Q: The target is a NodB homology domain-containing protein from Pseudonocardiales.

Target sequence: MIIPILLYHAVSDAPSRFIAPFTVSPAAFARHLDAITEAGGTTLTVSQLRAAVRGDGTLPPRPVLVTFDDGFRDTLTAAAPLLAARDMTATVYVTTGVADGVSPGGDPMLSWAELRELGAIGELGAHSHTHRELDTLPLADVRREVVDCKRRLEDGIGRPVHSFAYPFGYSDPRVRRVVAEAGYSSACSVKNALSCVDDPDYGLSRLMLTATHTDADVRGWLRGAAPIGQPDERLRTRGWRAWRRLRSRWRPVPPWAAVGSPAGEMP

Starting binder: MKKPSDEIKEFLRESDDEEDKELLKYLEYMEKQGQDDSLDEFFKFLSMLYNEFMDEPNYGMSGGNDVDFEINYDKLMKRLRRERR

A: Every structure and every effect on binding here is a computer prediction, not a measurement.

Q: Good or bad for binding: D17S/E22T/F42Y/Y50H? Binder Asp17 grazes target Arg245, Glu22 pairs with Arg238, and Phe42 rests on Arg236 and Gly239. Tyr50 lies against Trp240, Trp243, Arg244 and Arg247 and hydrogen-bonds to Arg251's backbone.

A: Very bad, by prediction, with no reliable binding pose. Removing acids beside arginines and shrinking a well-surrounded ring could both contribute.

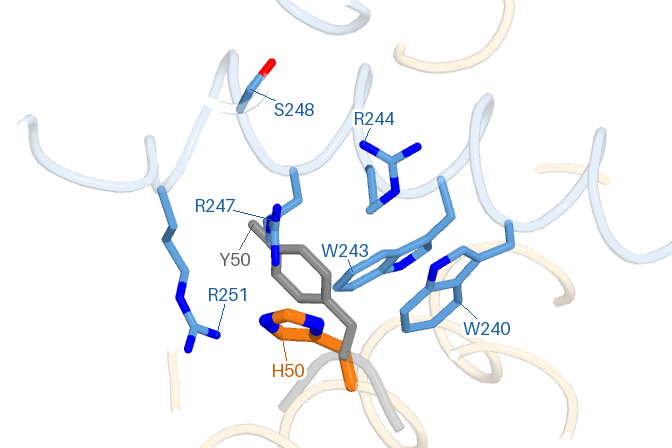
Y50H near target Trp240, Trp243 and Arg251, with the old side chain gray, the new one orange and target residues blue. Dashes in these pictures mark polar contacts in a single prediction; the text counts only contacts that most of the models share.

Q: What happens to binding with L49T/Y50M/M54I/F69L? Besides Tyr50's contacts, binder Leu49 touches target Trp240, Phe69 touches Trp240 and Arg236, and Met54 meets Arg251 and Val253.

A: Predicted binding gets much weaker, and the binder's placement is uncertain. These swaps probably strip too much nonpolar surface from around Trp240.

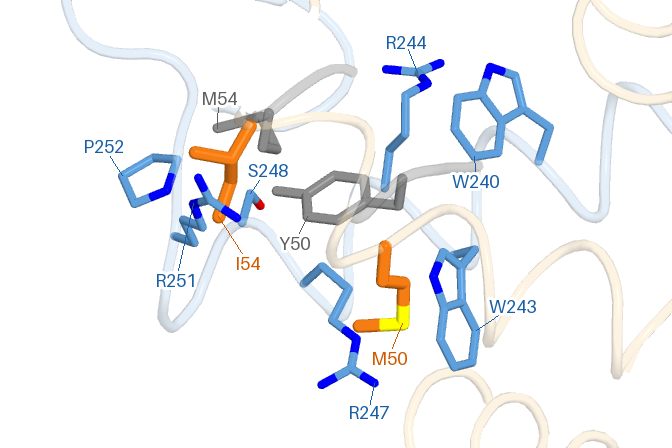
Y50M/M54I, overlaid on the parent's pose, near target Trp240, Arg247 and Arg251.

Q: Does F11Y/Y50F/M61Q/D66S leave binding intact? Binder Phe11 lies against target Arg245, Leu246 and Arg249, and Tyr50 bonds to Arg251's backbone. Met61 nestles among His9, Phe18, Ile19 and Phe22, while Asp66 hydrogen-bonds to Thr237.

A: No, it severely impairs predicted binding, leaving no dependable pose. Phe50 lacks tyrosine's hydrogen-bonding hydroxyl, and Gln61 brings a polar amide to a largely greasy patch. Either might matter.

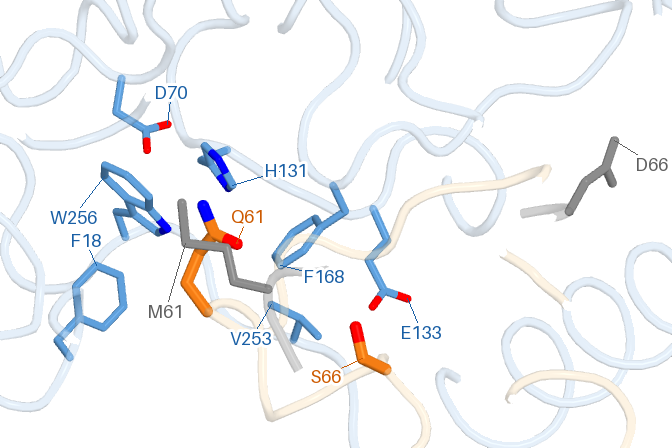
M61Q/D66S, overlaid on the parent's pose, with target Phe18, Phe168 and Trp256.

Q: Good or bad for binding: F11Y/M54L/N65S? Binder Phe11 touches target Arg245, Leu246 and Arg249, Met54 touches Arg251 and Val253, and Asn65 skims Tyr170 and Thr237.

A: Very bad, as no convincing complex is predicted. Branched leucine may fit less well than flexible methionine, but this variant alone cannot separate the swaps.

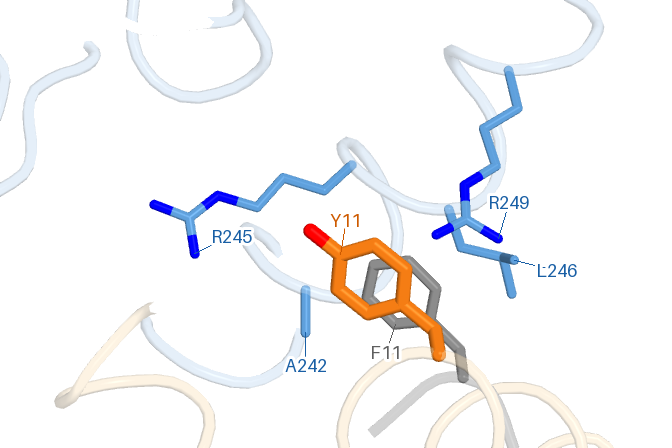
F11Y beside target Arg245, Leu246 and Arg249.

Q: What happens if we go with E7M/M61Y/V67F/D68E? Binder Glu7 touches target Leu246, Met61 sits by Phe18 and Phe22, Val67 meets Lys191 and Asn192, and Asp68 hydrogen-bonds to Asn192.

A: Modelled binding gets far weaker, without a settled pose. Bulkier rings may crowd the target's loops, and longer glutamate could overshoot Asn192.

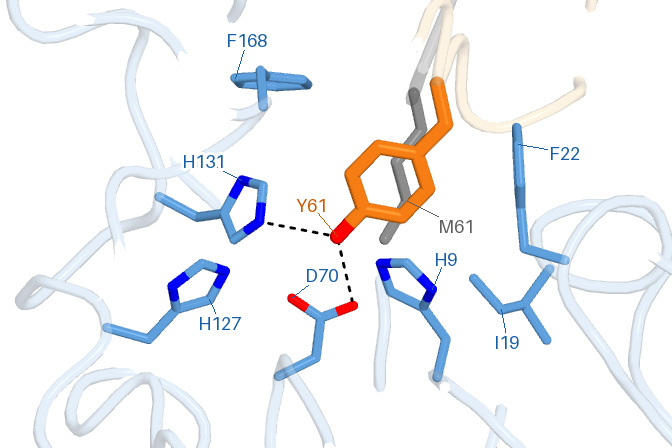
M61Y near target His9, Ile19 and Phe22.

Q: Does F11Y/S62G/L76K leave binding intact? Binder Phe11 rests on target Arg245, Leu246 and Arg249, Ser62 brushes Phe22, Phe168 and Met208, and Leu76 has no lasting contact.

A: Yes, and it improves predicted binding, so this becomes the parent sequence. Tyr11 keeps the same partners, Gly62 brushes Phe168 and Met208, and Lys76 still lacks a steady partner. Elsewhere, binder Asp17 gains a salt bridge to Arg245, and Tyr59 reaches Phe168. Glycine may let the loop settle, though no swap earns individual credit. Tyr11 is evidently tolerable, so it probably doesn't explain the earlier losses.

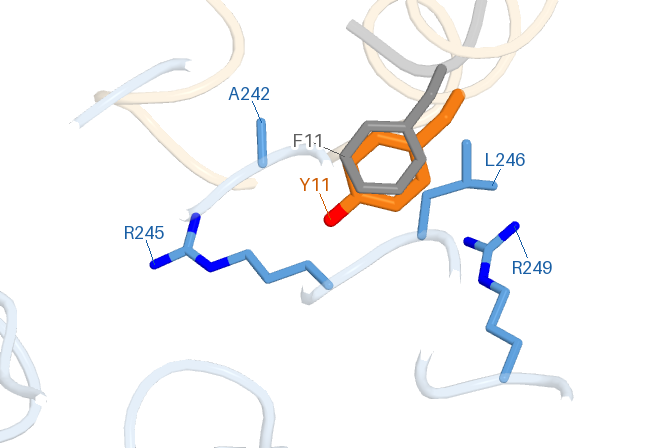
F11Y with target Ala242, Arg245, Leu246 and Arg249.

Q: Good or bad for binding: P4K/S47D/N51D/N65S? Binder Pro4 and Ser47 touch target Trp243. Asn51 only grazes Arg247 and Arg251, as Asn65 does Tyr170 and Val190 through Asn192.

A: Good, in the prediction, and this is the new parent sequence. Lys4 still touches Trp243. Asp47 hydrogen-bonds to Trp243 and forms a salt bridge with Arg247, while Asp51 pairs with Arg247 and Arg251. Ser65 hydrogen-bonds to Asn192 and Lys191's backbone.

Binder Gly64 gains a backbone bond to Phe168, and Phe43 reaches Gly239, although Tyr50 loses Trp243 and Val67 loses Asn192. Matching acids to arginines and anchoring the loop plausibly both help. With F11Y and N65S now accepted, M54L looks the likeliest cause of the F11Y/M54L/N65S loss, though the background differs.

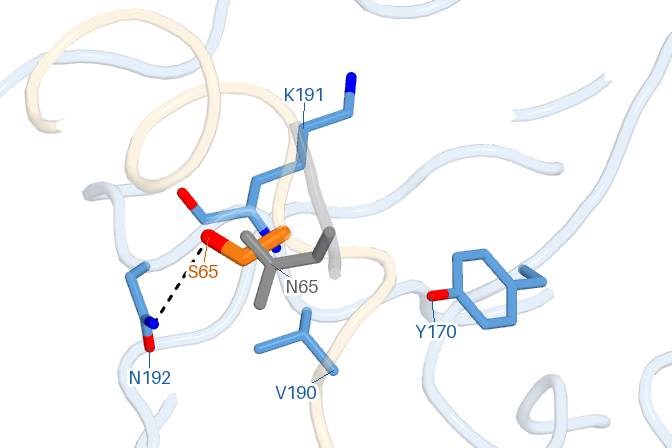
N65S near target Tyr170, Lys191 and Asn192.

Q: What happens to binding with Y11K/Y50F/M54F/E70K? Binder Tyr11 lies along target Arg245, Leu246 and Arg249, Tyr50 and Met54 both hydrogen-bond to Arg251, and Glu70 touches Arg234 and pairs with Arg236.

A: It is predicted to weaken sharply, with no trustworthy pose. The lysines would face arginines, so repulsion is likely, and Tyr50's hydroxyl is gone again.

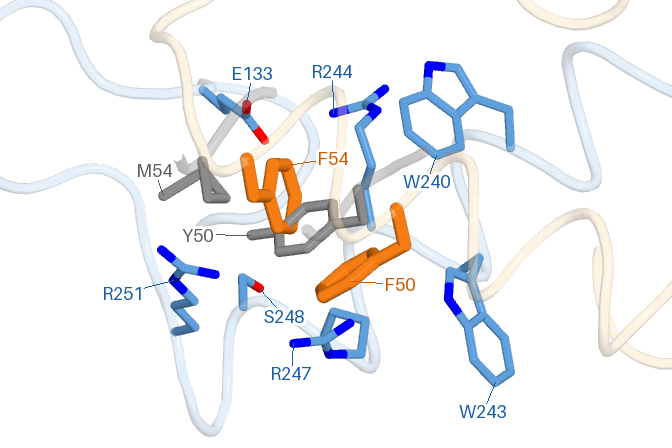
Y50F/M54F, overlaid on the parent's pose, near target Trp240, Arg247 and Arg251.

Q: Does F42M/D68S/E70W leave binding intact? Binder Phe42 leans on target Arg236, Glu70 forms a salt bridge with it, and Asp68 hydrogen-bonds to Asn192.

A: No, predicted binding suffers heavily and the pose is unresolved. Arg236 would lose both an aromatic neighbor and a countercharge, and serine may fall short of Asn192.

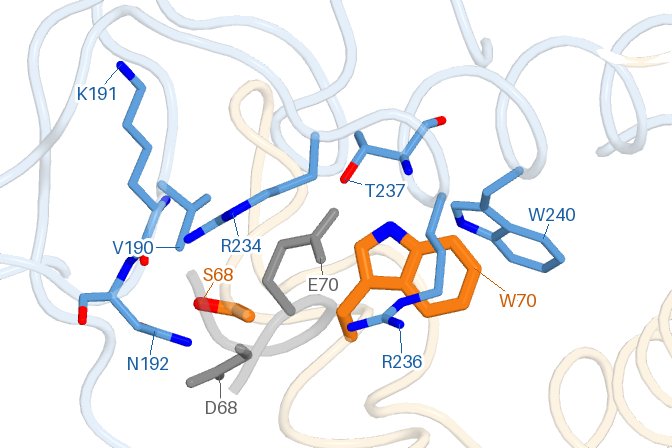
D68S/E70W, overlaid on the parent's pose, near target Asn192, Arg234 and Arg236.

Q: Good or bad for binding: F43R/P57T/N58G/Y73I? Binder Phe43 covers target Gly239 and Trp243, and Pro57 skims Arg17 and Phe18. Asn58 bonds to Phe18's backbone and touches Phe22, while Tyr73 meets Arg236.

A: Very bad, with no credible complex predicted. Arg43 adds positive charge beside an arginine-rich helix, and replacing proline and asparagine may loosen the binder's loop.

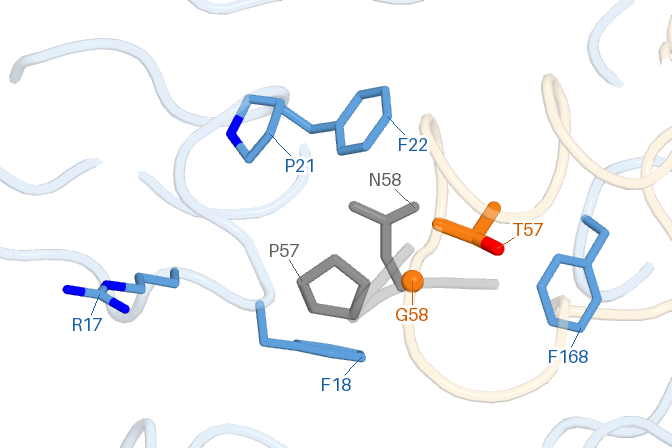
P57T/N58G, overlaid on the parent's pose, beside target Arg17, Phe18 and Phe22.

Q: What happens if we go with L12I/E19D/G64S/E70L? Binder Leu12 grazes target Ala242, Glu19 touches Pro173 and pairs with Arg241, Gly64 shares a backbone bond with Phe168, and Glu70 pairs with Arg236.

A: Expected binding drops steeply, and no clear pose emerges. Leu70 cannot form a salt bridge, shorter Asp19 may miss Arg241, and Ser64 might distort the loop.

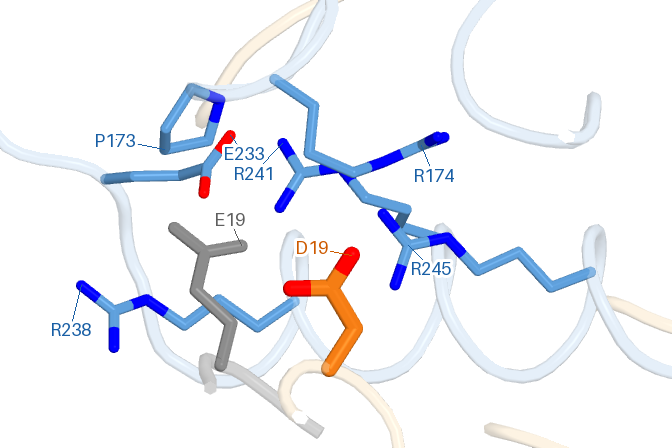
E19D, overlaid on the parent's pose, near target Pro173, Glu233 and Arg241.

Q: Does E14N/Y59W/D68V/E70P leave binding intact? Binder Glu14 brushes target Arg249, and Tyr59 lies against Phe168, Val253 and Pro254. Asp68 bonds to Asn192, and Glu70 meets Arg234 and Arg236.

A: No, it greatly impairs predicted binding. Asn14 and Pro70 have no steady partners, Trp59 only skims Phe168, and Val68 only skims Asn192. Binder Asn58 also loses Phe22 and its bond to Phe18, and Tyr73 loses Arg236. Proline may disturb the binder's fourth helix, while tryptophan may displace the loop.

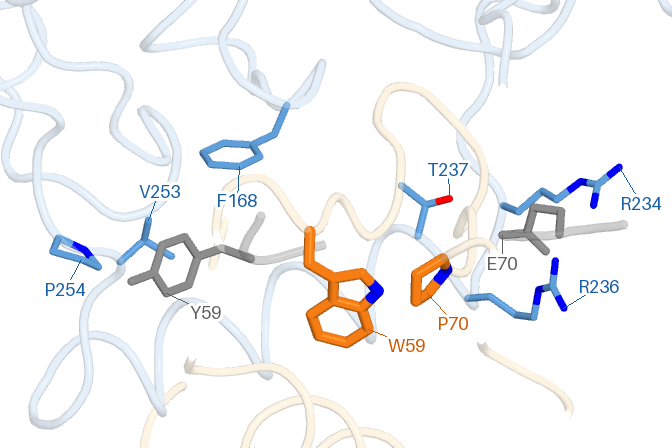
Y59W/E70P with target Phe168, Arg234, Arg236 and Val253.

Q: Good or bad for binding: D47Y/D55Y/G62I? Binder Asp47 engages target Trp243 and Arg247, Asp55 pairs with Arg251, and Gly62 lightly touches Phe168 and Met208.

A: Very bad, by prediction, with the binder's position in doubt. Tyrosine cannot keep those salt bridges, and isoleucine may be too bulky for the loop.

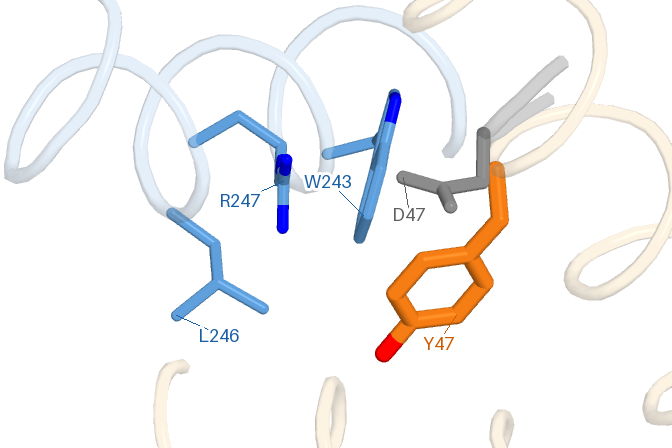
D47Y beside target Trp243, Leu246 and Arg247.

Q: What happens to binding with Y11D/D17G/F42L/F69Y? Binder Tyr11 rests on target Arg245, Leu246 and Arg249, and Asp17 pairs with Arg174 and Arg245. Phe42 and Phe69 touch Arg236, and Phe69 also meets Trp240.

A: Predicted binding gets much weaker, with no reliable pose. Gly17 gives up the salt bridges, and Asp11, despite its complementary charge, probably cannot replace a ring against Leu246.

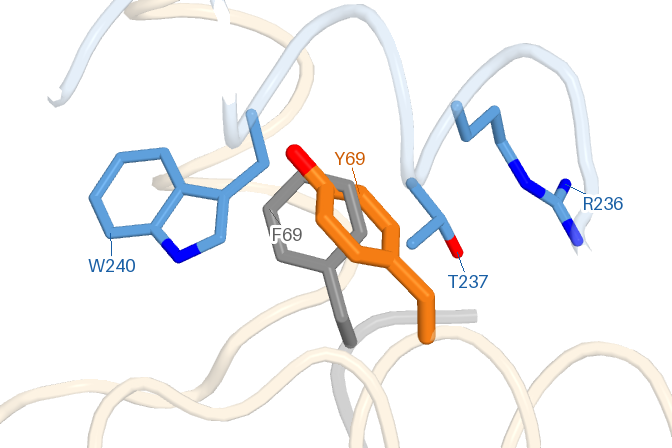
F69Y near target Arg236, Thr237 and Trp240.

Q: Which design comes out best?

A: The one carrying F11Y/S62G/L76K and P4K/S47D/N51D/N65S. It is predicted to bind better than the start, with a confidently modelled interface.

Final binder: MKKKSDEIKEYLRESDDEEDKELLKYLEYMEKQGQDDSLDEFFKFLDMLYDEFMDEPNYGMGGGSDVDFEINYDKKMKRLRRERR

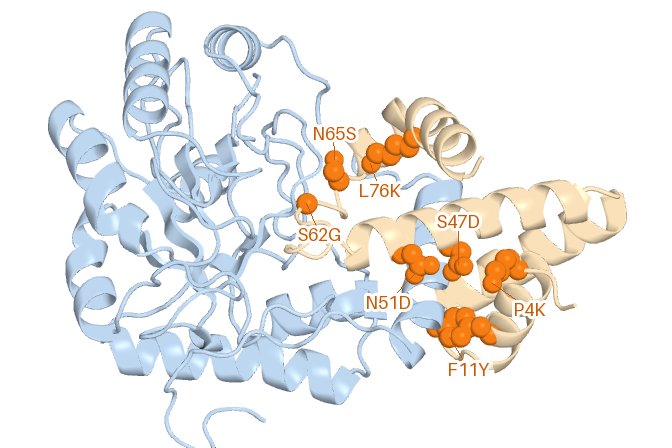
The final complex, with the target pale blue, the binder pale orange and changed side chains as orange spheres.

Q: What does this target want from a binder?

A: The predictions favor nonpolar and aromatic cover for its helix around Trp240, Trp243 and Leu246, supplied by binder Ile8, Tyr11, Phe43, Leu46, Leu49, Tyr50, Phe53 and Phe69. Acids at binder positions 17, 19, 20, 22, 47, 51, 55 and 70 complement the surrounding arginines, and Phe42 and Tyr73 flank target Arg236.

Against the target's loops, they favor binder Met54, Tyr59 and Met61 for packing, glycines at 62 to 64 for a close approach, and Asn58, Ser65 and Asp68 for hydrogen bonds.

They argue against removing paired acids, adding positive charge at 11, 43 or 70, enlarging loop residues, or replacing Tyr50 or Met54. Because every variant combines several swaps, these preferences remain inferences.